# Minibinder interface with a FeoA-like domain

The target is a ferrous iron transporter FeoA-like domain-containing protein from a Planctomycetota bacterium, and the binder is a 66-residue miniprotein.

Target sequence: MSPSEPSLATLALNHRGIVREVVGNGAAADRLRELGLTRGTSVELLRQAPFGGPMIFSLRGYQLCLRPTEAAKVLVGLSTSPQ

Starting design: EEEEEEEEEEREYAKRIYRLIKRIIKKIGPKSIRYDPEFNIFVFDKDVSEDIIDKIYKLMAKAAQQ

The two are predicted to dock like this:
Amino acid sequence: MSPSEPSLATLALNHRGIVREVVGNGAAADRLRELGLTRGTSVELLRQAPFGGPMIFSLRGYQLCLRPTEAAKVLVGLSTSPQ
Amino acid sequence: EEEEEEEEEEREYAKRIYRLIKRIIKKIGPKSIRYDPEFNIFVFDKDVSEDIIDKIYKLMAKAAQQ
Repeated sequence: MSPSEPSLATLALNHRGIVREVVGNGAAADRLRELGLTRGTSVELLRQAPFGGPMIFSLRGYQLCLRPTEAAKVLVGLSTSPQ
Repeated sequence: EEEEEEEEEEREYAKRIYRLIKRIIKKIGPKSIRYDPEFNIFVFDKDVSEDIIDKIYKLMAKAAQQ
């Protein structure tokens, strides 16, 4: 297990990640993909509560509130933005 | 005894917060806010004001705490 894999749960406040994939094949993963968390989607963390509280992300013109356990299922690449 | 009473009050509080969230969604319009209780996922459309999002977020954060 890679303890340092970047995911939506590890984004810093007001930082962006680009979705690489949603891990898992269960209903939770399918739901996250249906919500637009698909490869290539840019996601920004807008709000974060401490100690496992909910996180709010911005993507595709709407906001999505996830708990960190669900956010951890969404792997991201850090944006290195072509300059 | 005190422990049991506190747990019951927290359970009732969580129920009340959940019902309030549902009422807020109903007033604003279900098209703008969607809630998936199975995964505790909220979706806020662009039209939802930051005040409303903040209110729901704080309620959800409180309900999610142990």

All structures here are computed, and each effect comes from comparing predicted interfaces, with nothing measured in the lab. Residues belong to the binder unless identified as the target's.

In the starting design, the binder's second strand pairs with a target strand, through backbone hydrogen bonds from F42 to target C65 and from F44 to target Q63. Along that strand, I41 rests against target L35 and L66, and V43 against target Y62. Just before it, F39 lies on target helix residues A27, A28 and R31, and D36 forms a salt bridge with that arginine.

The binder's second helix covers a neighboring surface. E50 and D54 form salt bridges with target R47, and E50 also hydrogen-bonds to target Q63. Y57 lies across target R47, A49, P54 and I56, while M60 meets target P54 and C65.

Each design below is made from the current lead, the best design up to that point, and compared with it.

## The acidic pair and the paired strand

With D45P+D54E, predicted binding is essentially unchanged. Loop position 45 only grazes target Y62, as either aspartate or proline. On the second helix, the longer E54 keeps the negative charge but loses the salt bridge to target R47. That bridge appears dispensable, perhaps because E50 also serves the arginine. The starting design remains the current lead.

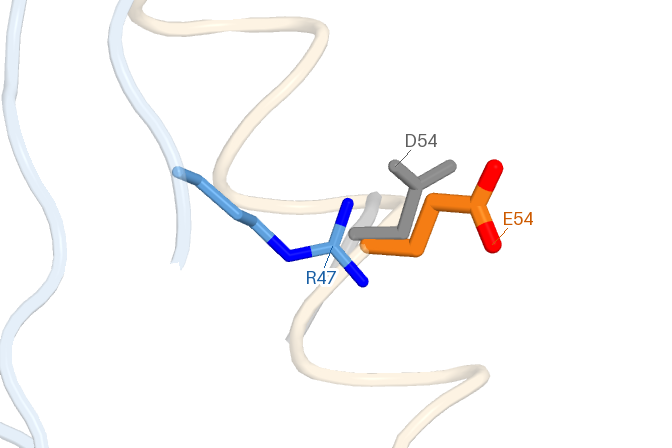
D54E beside target R47, with the old side chain in gray, the new one in orange and target residues in blue. Only one of the repeated predictions is pictured each time, with dashes for its possible hydrogen bonds; the text follows the consensus of the predictions, so the two can differ.

F39Y+F42W likewise leaves predicted binding about where it was. Y39 covers target A27, A28 and R31 as the phenylalanine did, and W42 keeps both the backbone hydrogen bond and the packing with target C65. V43 gains contact with target L64. Both positions seem to have room for a larger aromatic group without profiting from it, and neither replacement is kept.

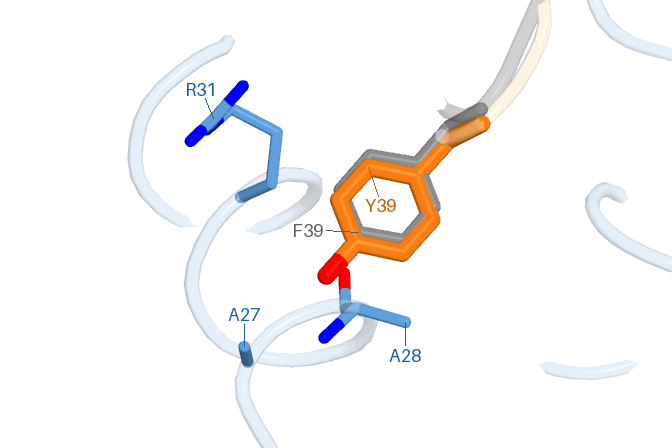
F39Y with target A27, A28 and R31.

E50T+D54T is predicted to weaken binding. The binder can no longer be placed reliably, so the threonines' contacts are unknown. The replacements remove both carboxylates facing target R47, including the one that hydrogen-bonds to target Q63. Short, neutral threonine is probably a poor substitute beside an arginine, and the design is set aside.

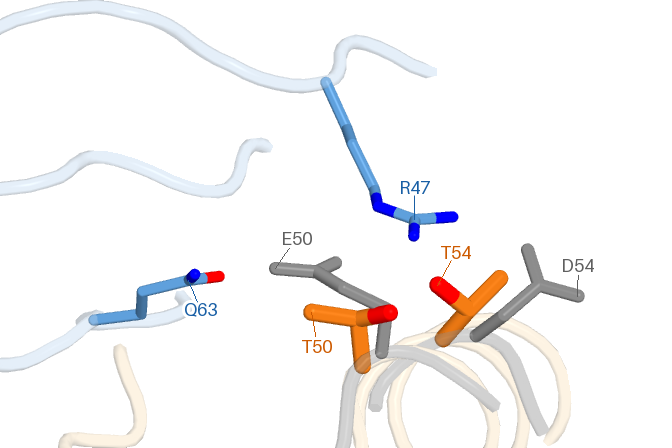
E50T+D54T laid onto the earlier design's pose, with target R47 and Q63.

D36S+F42V is computed to be favorable and becomes the current lead. On the first strand, S36 makes a hydrogen bond to target R31 in place of the salt bridge. V42 keeps the backbone bond to target C65 but loses the ring's packing there, while N40 comes to rest against target R67. Valine's preference for strands might help the pairing, though the two replacements cannot be separated.

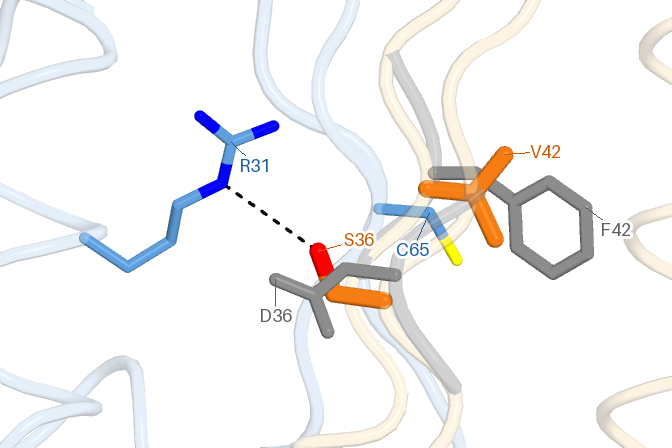
F42V and D36S with target R31 and C65.

## The second helix and the patch around target R31

I53V+Y57S is predicted to bind worse and is dropped. Y57 spans target R47, A49, P54 and I56 and hydrogen-bonds to the backbone of target Q48, A49 and P54, whereas serine retains only the contact with target I56. V53 sits more closely against target I56 and Q63 than the isoleucine did. That apparently cannot make up for uncovering so much surface at position 57.

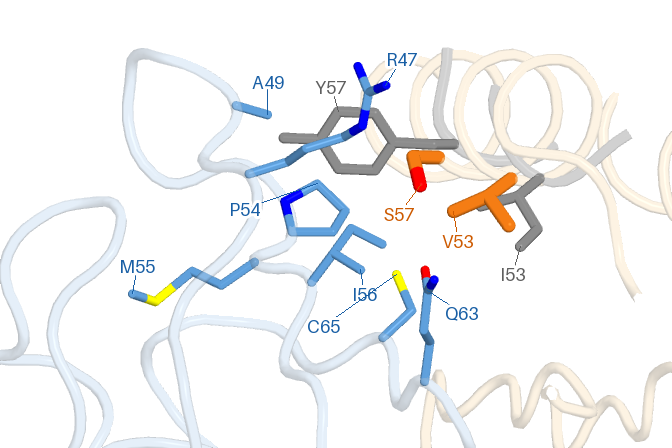
Y57S and I53V with target R47, A49, P54, M55, I56, Q63 and C65.

F39L+I41K is predicted to weaken binding sharply, and the current lead stays. No dependable arrangement of the complex emerges. In the lead, F39 covers target A27, A28 and R31, and I41 nestles against target L32 and L66. Putting a charged lysine among leucines is a likely cause, and losing the broad ring at 39 may add to it.

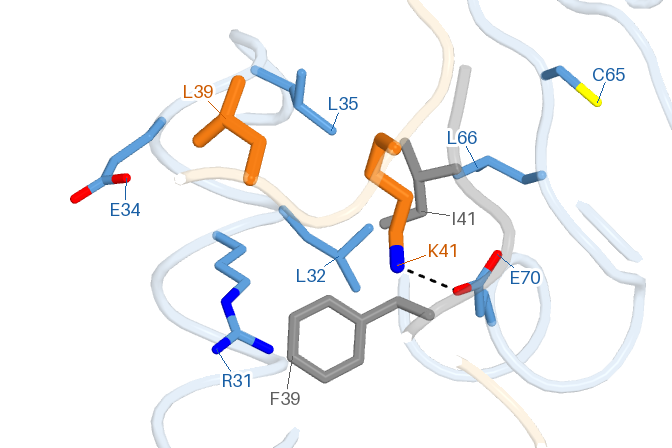
I41K and F39L with target R31, L32, E34, L35, C65, L66 and E70.

Predicted binding improves with S36D+E38R+A61I, and this design takes over as the current lead. D36 restores the original salt bridge to target R31. On the second helix, I61 reaches target A49 as well as P54, where alanine met only the proline, although M60 loses contact with target C65. Loop residue E38 had no lasting partner, and R38 puts a positive charge near target R31, which should be unhelpful. The restored bridge and wider nonpolar coverage are the more plausible sources of the gain.

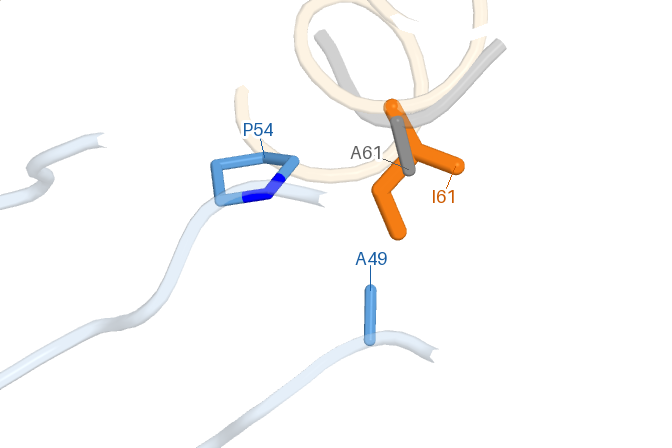
A61I with target A49 and P54.

## The paired strand and its flanks

D45S+K46E makes no appreciable difference to predicted binding. Before and after, these loop residues only skim the target, position 45 at Y62 and position 46 at G61 and Y62. Removing one charge and reversing another seems to matter little at this rim. Neither replacement is carried forward.

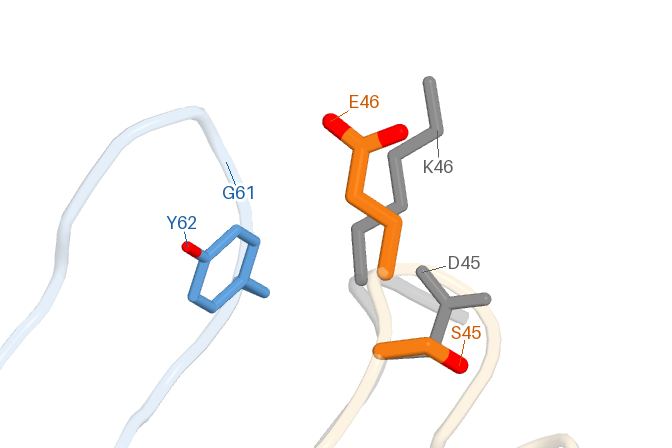
K46E and D45S with target G61 and Y62.

N40W+V43I is predicted to strengthen binding, making it the current lead. N40 only brushes target C65 and R67 in the previous lead, while W40 lies against the arginine. I43 keeps the contact with target L35 and trades target Y62 for L64, a good chemical match for its extra carbon. D54 also packs against target R47, and M60 regains target C65. Fuller nonpolar packing along the strand probably explains the result.

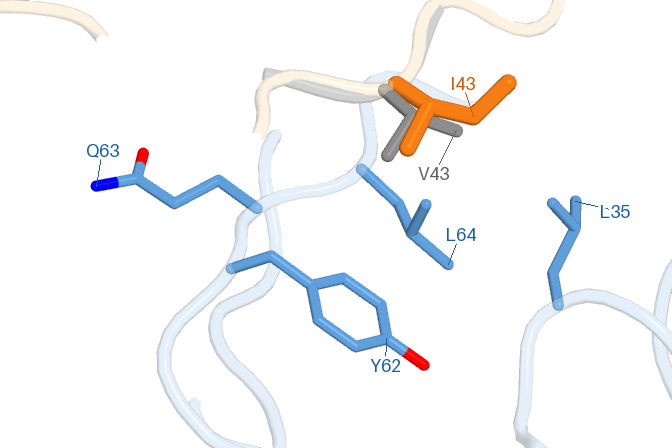
V43I with target L35, Y62, Q63 and L64.

W40I+Y57H is predicted to bind better and is adopted as the current lead. I40 still leans on target R67, so that contact needs no aromatic ring. The smaller H57 keeps target R47, P54 and I56 and adds packing against target Q48, but gives up target C65. Of the tyrosine's hydrogen bonds to the target backbone, it retains the one to P54. Elsewhere, E10 on the first helix gains a salt bridge with target R67, and I53 settles against target I56. These indirect gains may matter as much as either new side chain.

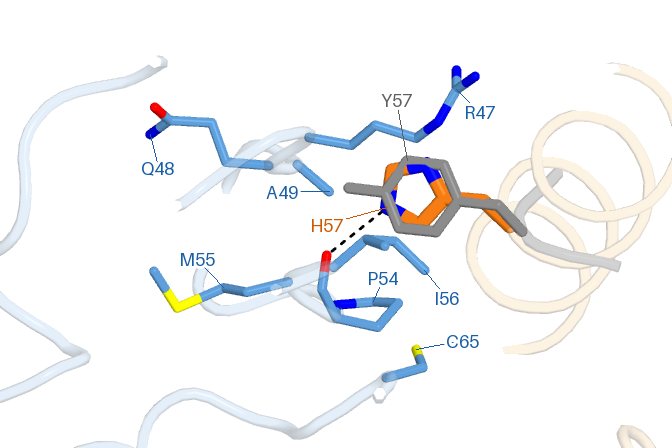
Y57H with target R47, Q48, A49, P54, M55, I56 and C65.

For Y13H+I40V, predicted binding holds about level, and the current lead is retained. Y13 on the first helix has only glancing contact with target P54 and R67, and histidine keeps just the latter. V40 rests on target R67 as isoleucine does, suggesting that a small branched side chain is enough there.

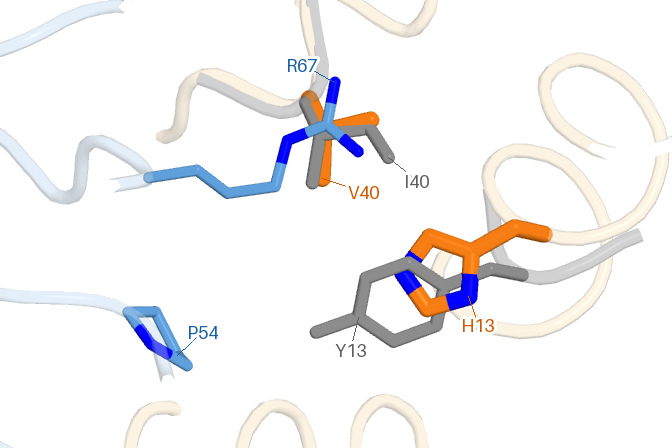
I40V and Y13H with target P54 and R67.

## Where the strand and second helix meet the target

F44I+M60L is computed to be unfavorable and is not kept. I44 preserves the backbone bond and packing with target Q63, and L60 touches target P54 and C65 as methionine does. I53 gains target R47, but E50 loses its hydrogen bond to target Q63. The direct contacts do not explain the decline, though the F44 ring may help hold the nearby polar groups in position.

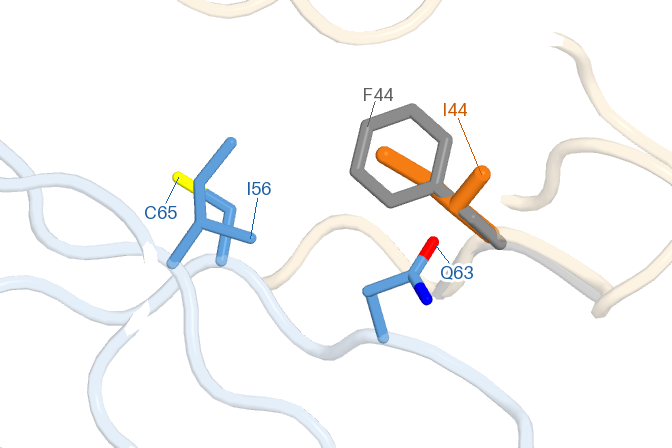
F44I with target I56, Q63 and C65.

With E50L+I61L, predicted binding is greatly reduced, and the design is discarded. Leucine at 50 can form neither the salt bridge to target R47 nor the hydrogen bond to target Q63, and it hardly reaches the arginine. L61 keeps target A49 but loses P54. D54 no longer packs against target R47, nor H57 against target P54, so the helix seems to loosen along its length. Together with E50T+D54T, this points to a need for glutamate at 50.

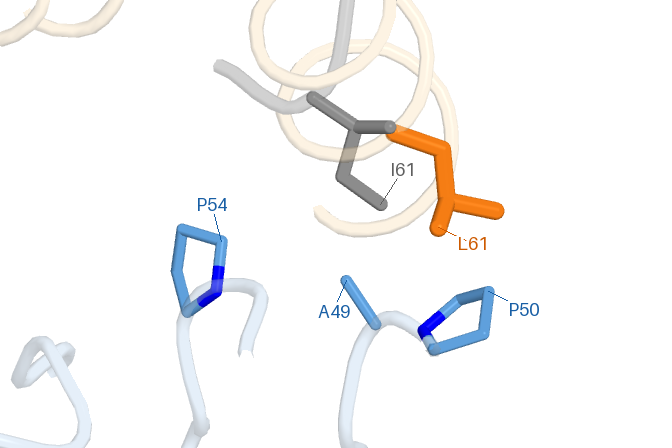
I61L with target A49, P50 and P54.

F44Y+K46N is predicted to bind far worse, so the current lead stands. The modelled binder has no trustworthy position from which to read new contacts. Position 46 is peripheral, near target G61 and Y62, and has already accepted glutamate, so suspicion falls on the tyrosine. Its added hydroxyl may not fit where F44 lies against target Q63.

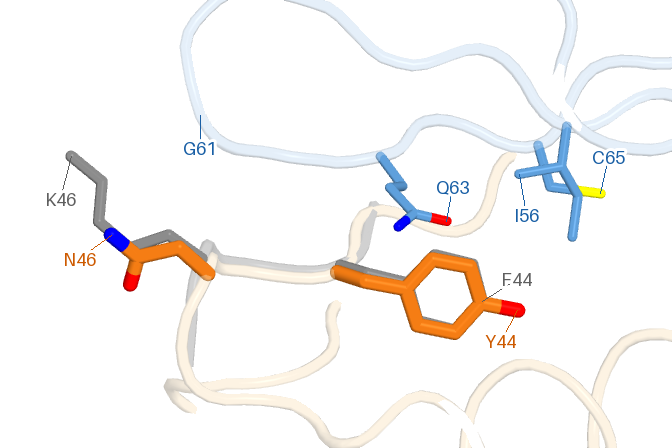
F44Y and K46N with target I56, G61, Q63 and C65.

E10A+I40T+F44M is predicted to weaken binding and is also left behind. A10 loses the salt bridge to target R67, and the more polar T40 only skirts target C65 and R67, although Y13 moves in against the arginine. M44 keeps the backbone bond and packing with target Q63 and adds target I56. As with F44I+M60L, however, E50 loses its hydrogen bond to target Q63, and here D54 also loses packing with target R47. The cost could arise around either arginine, or both.

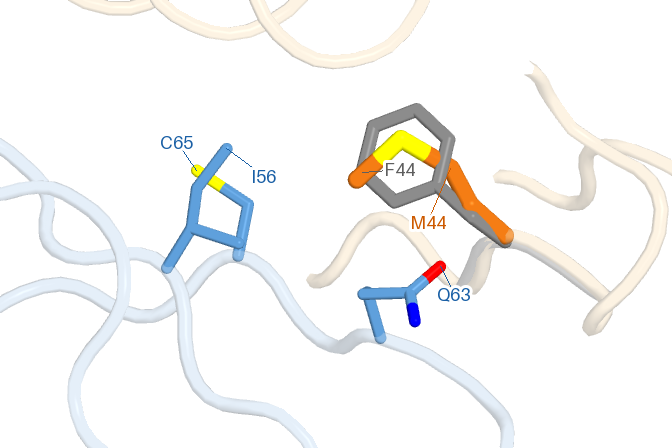
F44M with target I56, Q63 and C65.

I41V+F44V is computed to be strongly unfavorable, and neither replacement is retained. The prediction fails to settle on a convincing complex. Both replacements shrink nonpolar side chains on the paired strand, where I41 meets target L35 and L66 and F44 meets target Q63. Valine suits strands, but here it probably leaves too much space unfilled.

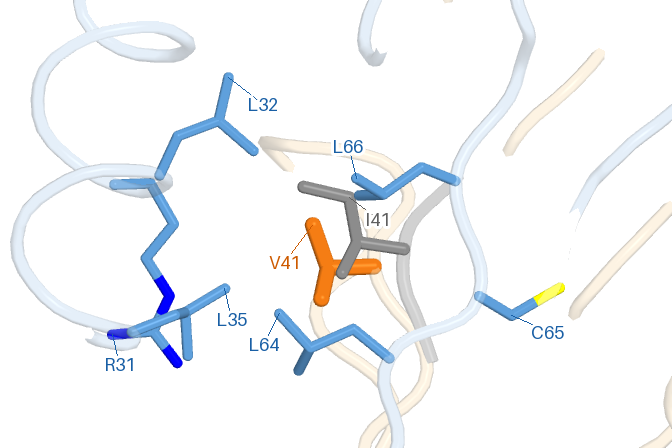
I41V with target R31, L32, L35, L64, C65 and L66.

Predicted binding falls steeply with F39R+H57F+A64M, leaving the current lead in place. R39 holds no consistent contact where phenylalanine covered target A27, A28 and R31, and repulsion from that arginine may contribute. F57 keeps the histidine's packing and adds target A49, but cannot hydrogen-bond to the backbone of target P54. M64 reaches target P54 and R67, which alanine did not. Meanwhile, V42 loses the packing it has in the lead with target C65, and I53 loses target I56 and Q63. The added nonpolar contacts apparently do not offset these losses.

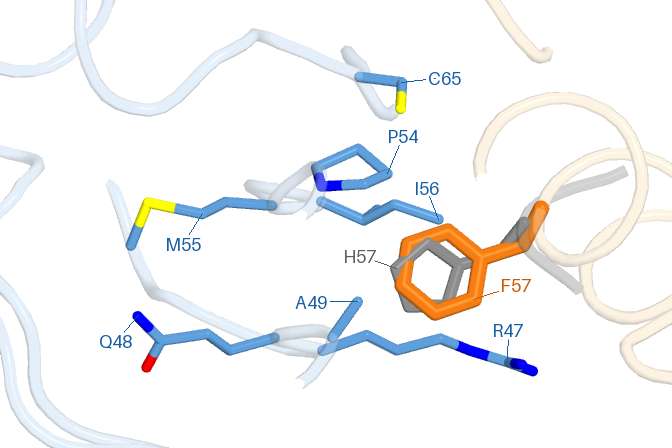
H57F with target R47, Q48, A49, P54, M55, I56 and C65.

## The complete interface

The best design overall is the one produced by W40I+Y57H. Relative to the start it carries E38R+N40I+F42V+V43I+Y57H+A61I. It is predicted to bind far better than the starting design, and its interface is modelled with confidence.

Final design: EEEEEEEEEEREYAKRIYRLIKRIIKKIGPKSIRYDPRFIIVIFDKDVSEDIIDKIHKLMIKAAQQ

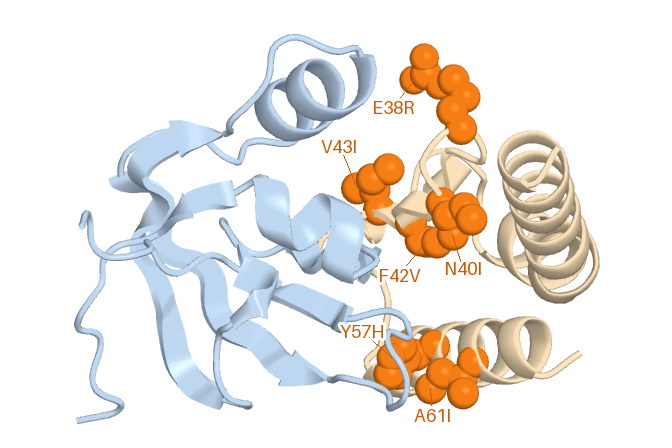
The final complex, with the target in pale blue, the binder in pale orange and side chains that differ from the start as orange spheres.

## What the target asks of a binder

Every design combines replacements, so preferences at single positions are inferences. The predictions favor a strand that pairs with target Q63 and C65 through positions 44 and 42. Valine suffices at 42, isoleucines at 41 and 43 suit the target's leucines, and 44 does best as phenylalanine. An aromatic ring at 39 covers the target helix, with D36 paired to target R31. Target R67 takes a nonpolar neighbor at 40, such as isoleucine or valine, and a salt bridge from E10.

On the second helix, the predictions favor E50 against target R47 and Q63, supported by an acidic residue at 54. Position 57 suits a ring that can hydrogen-bond to the target backbone, with histidine in the best design. M60 and I61 supply nonpolar cover around target P54.

The changes to avoid are removing the acid at 50, losing the ring at 39 or 57, charging or shortening 41, and replacing F44, even with tyrosine. Positions 13, 45 and 46 sit at the rim and appear more tolerant.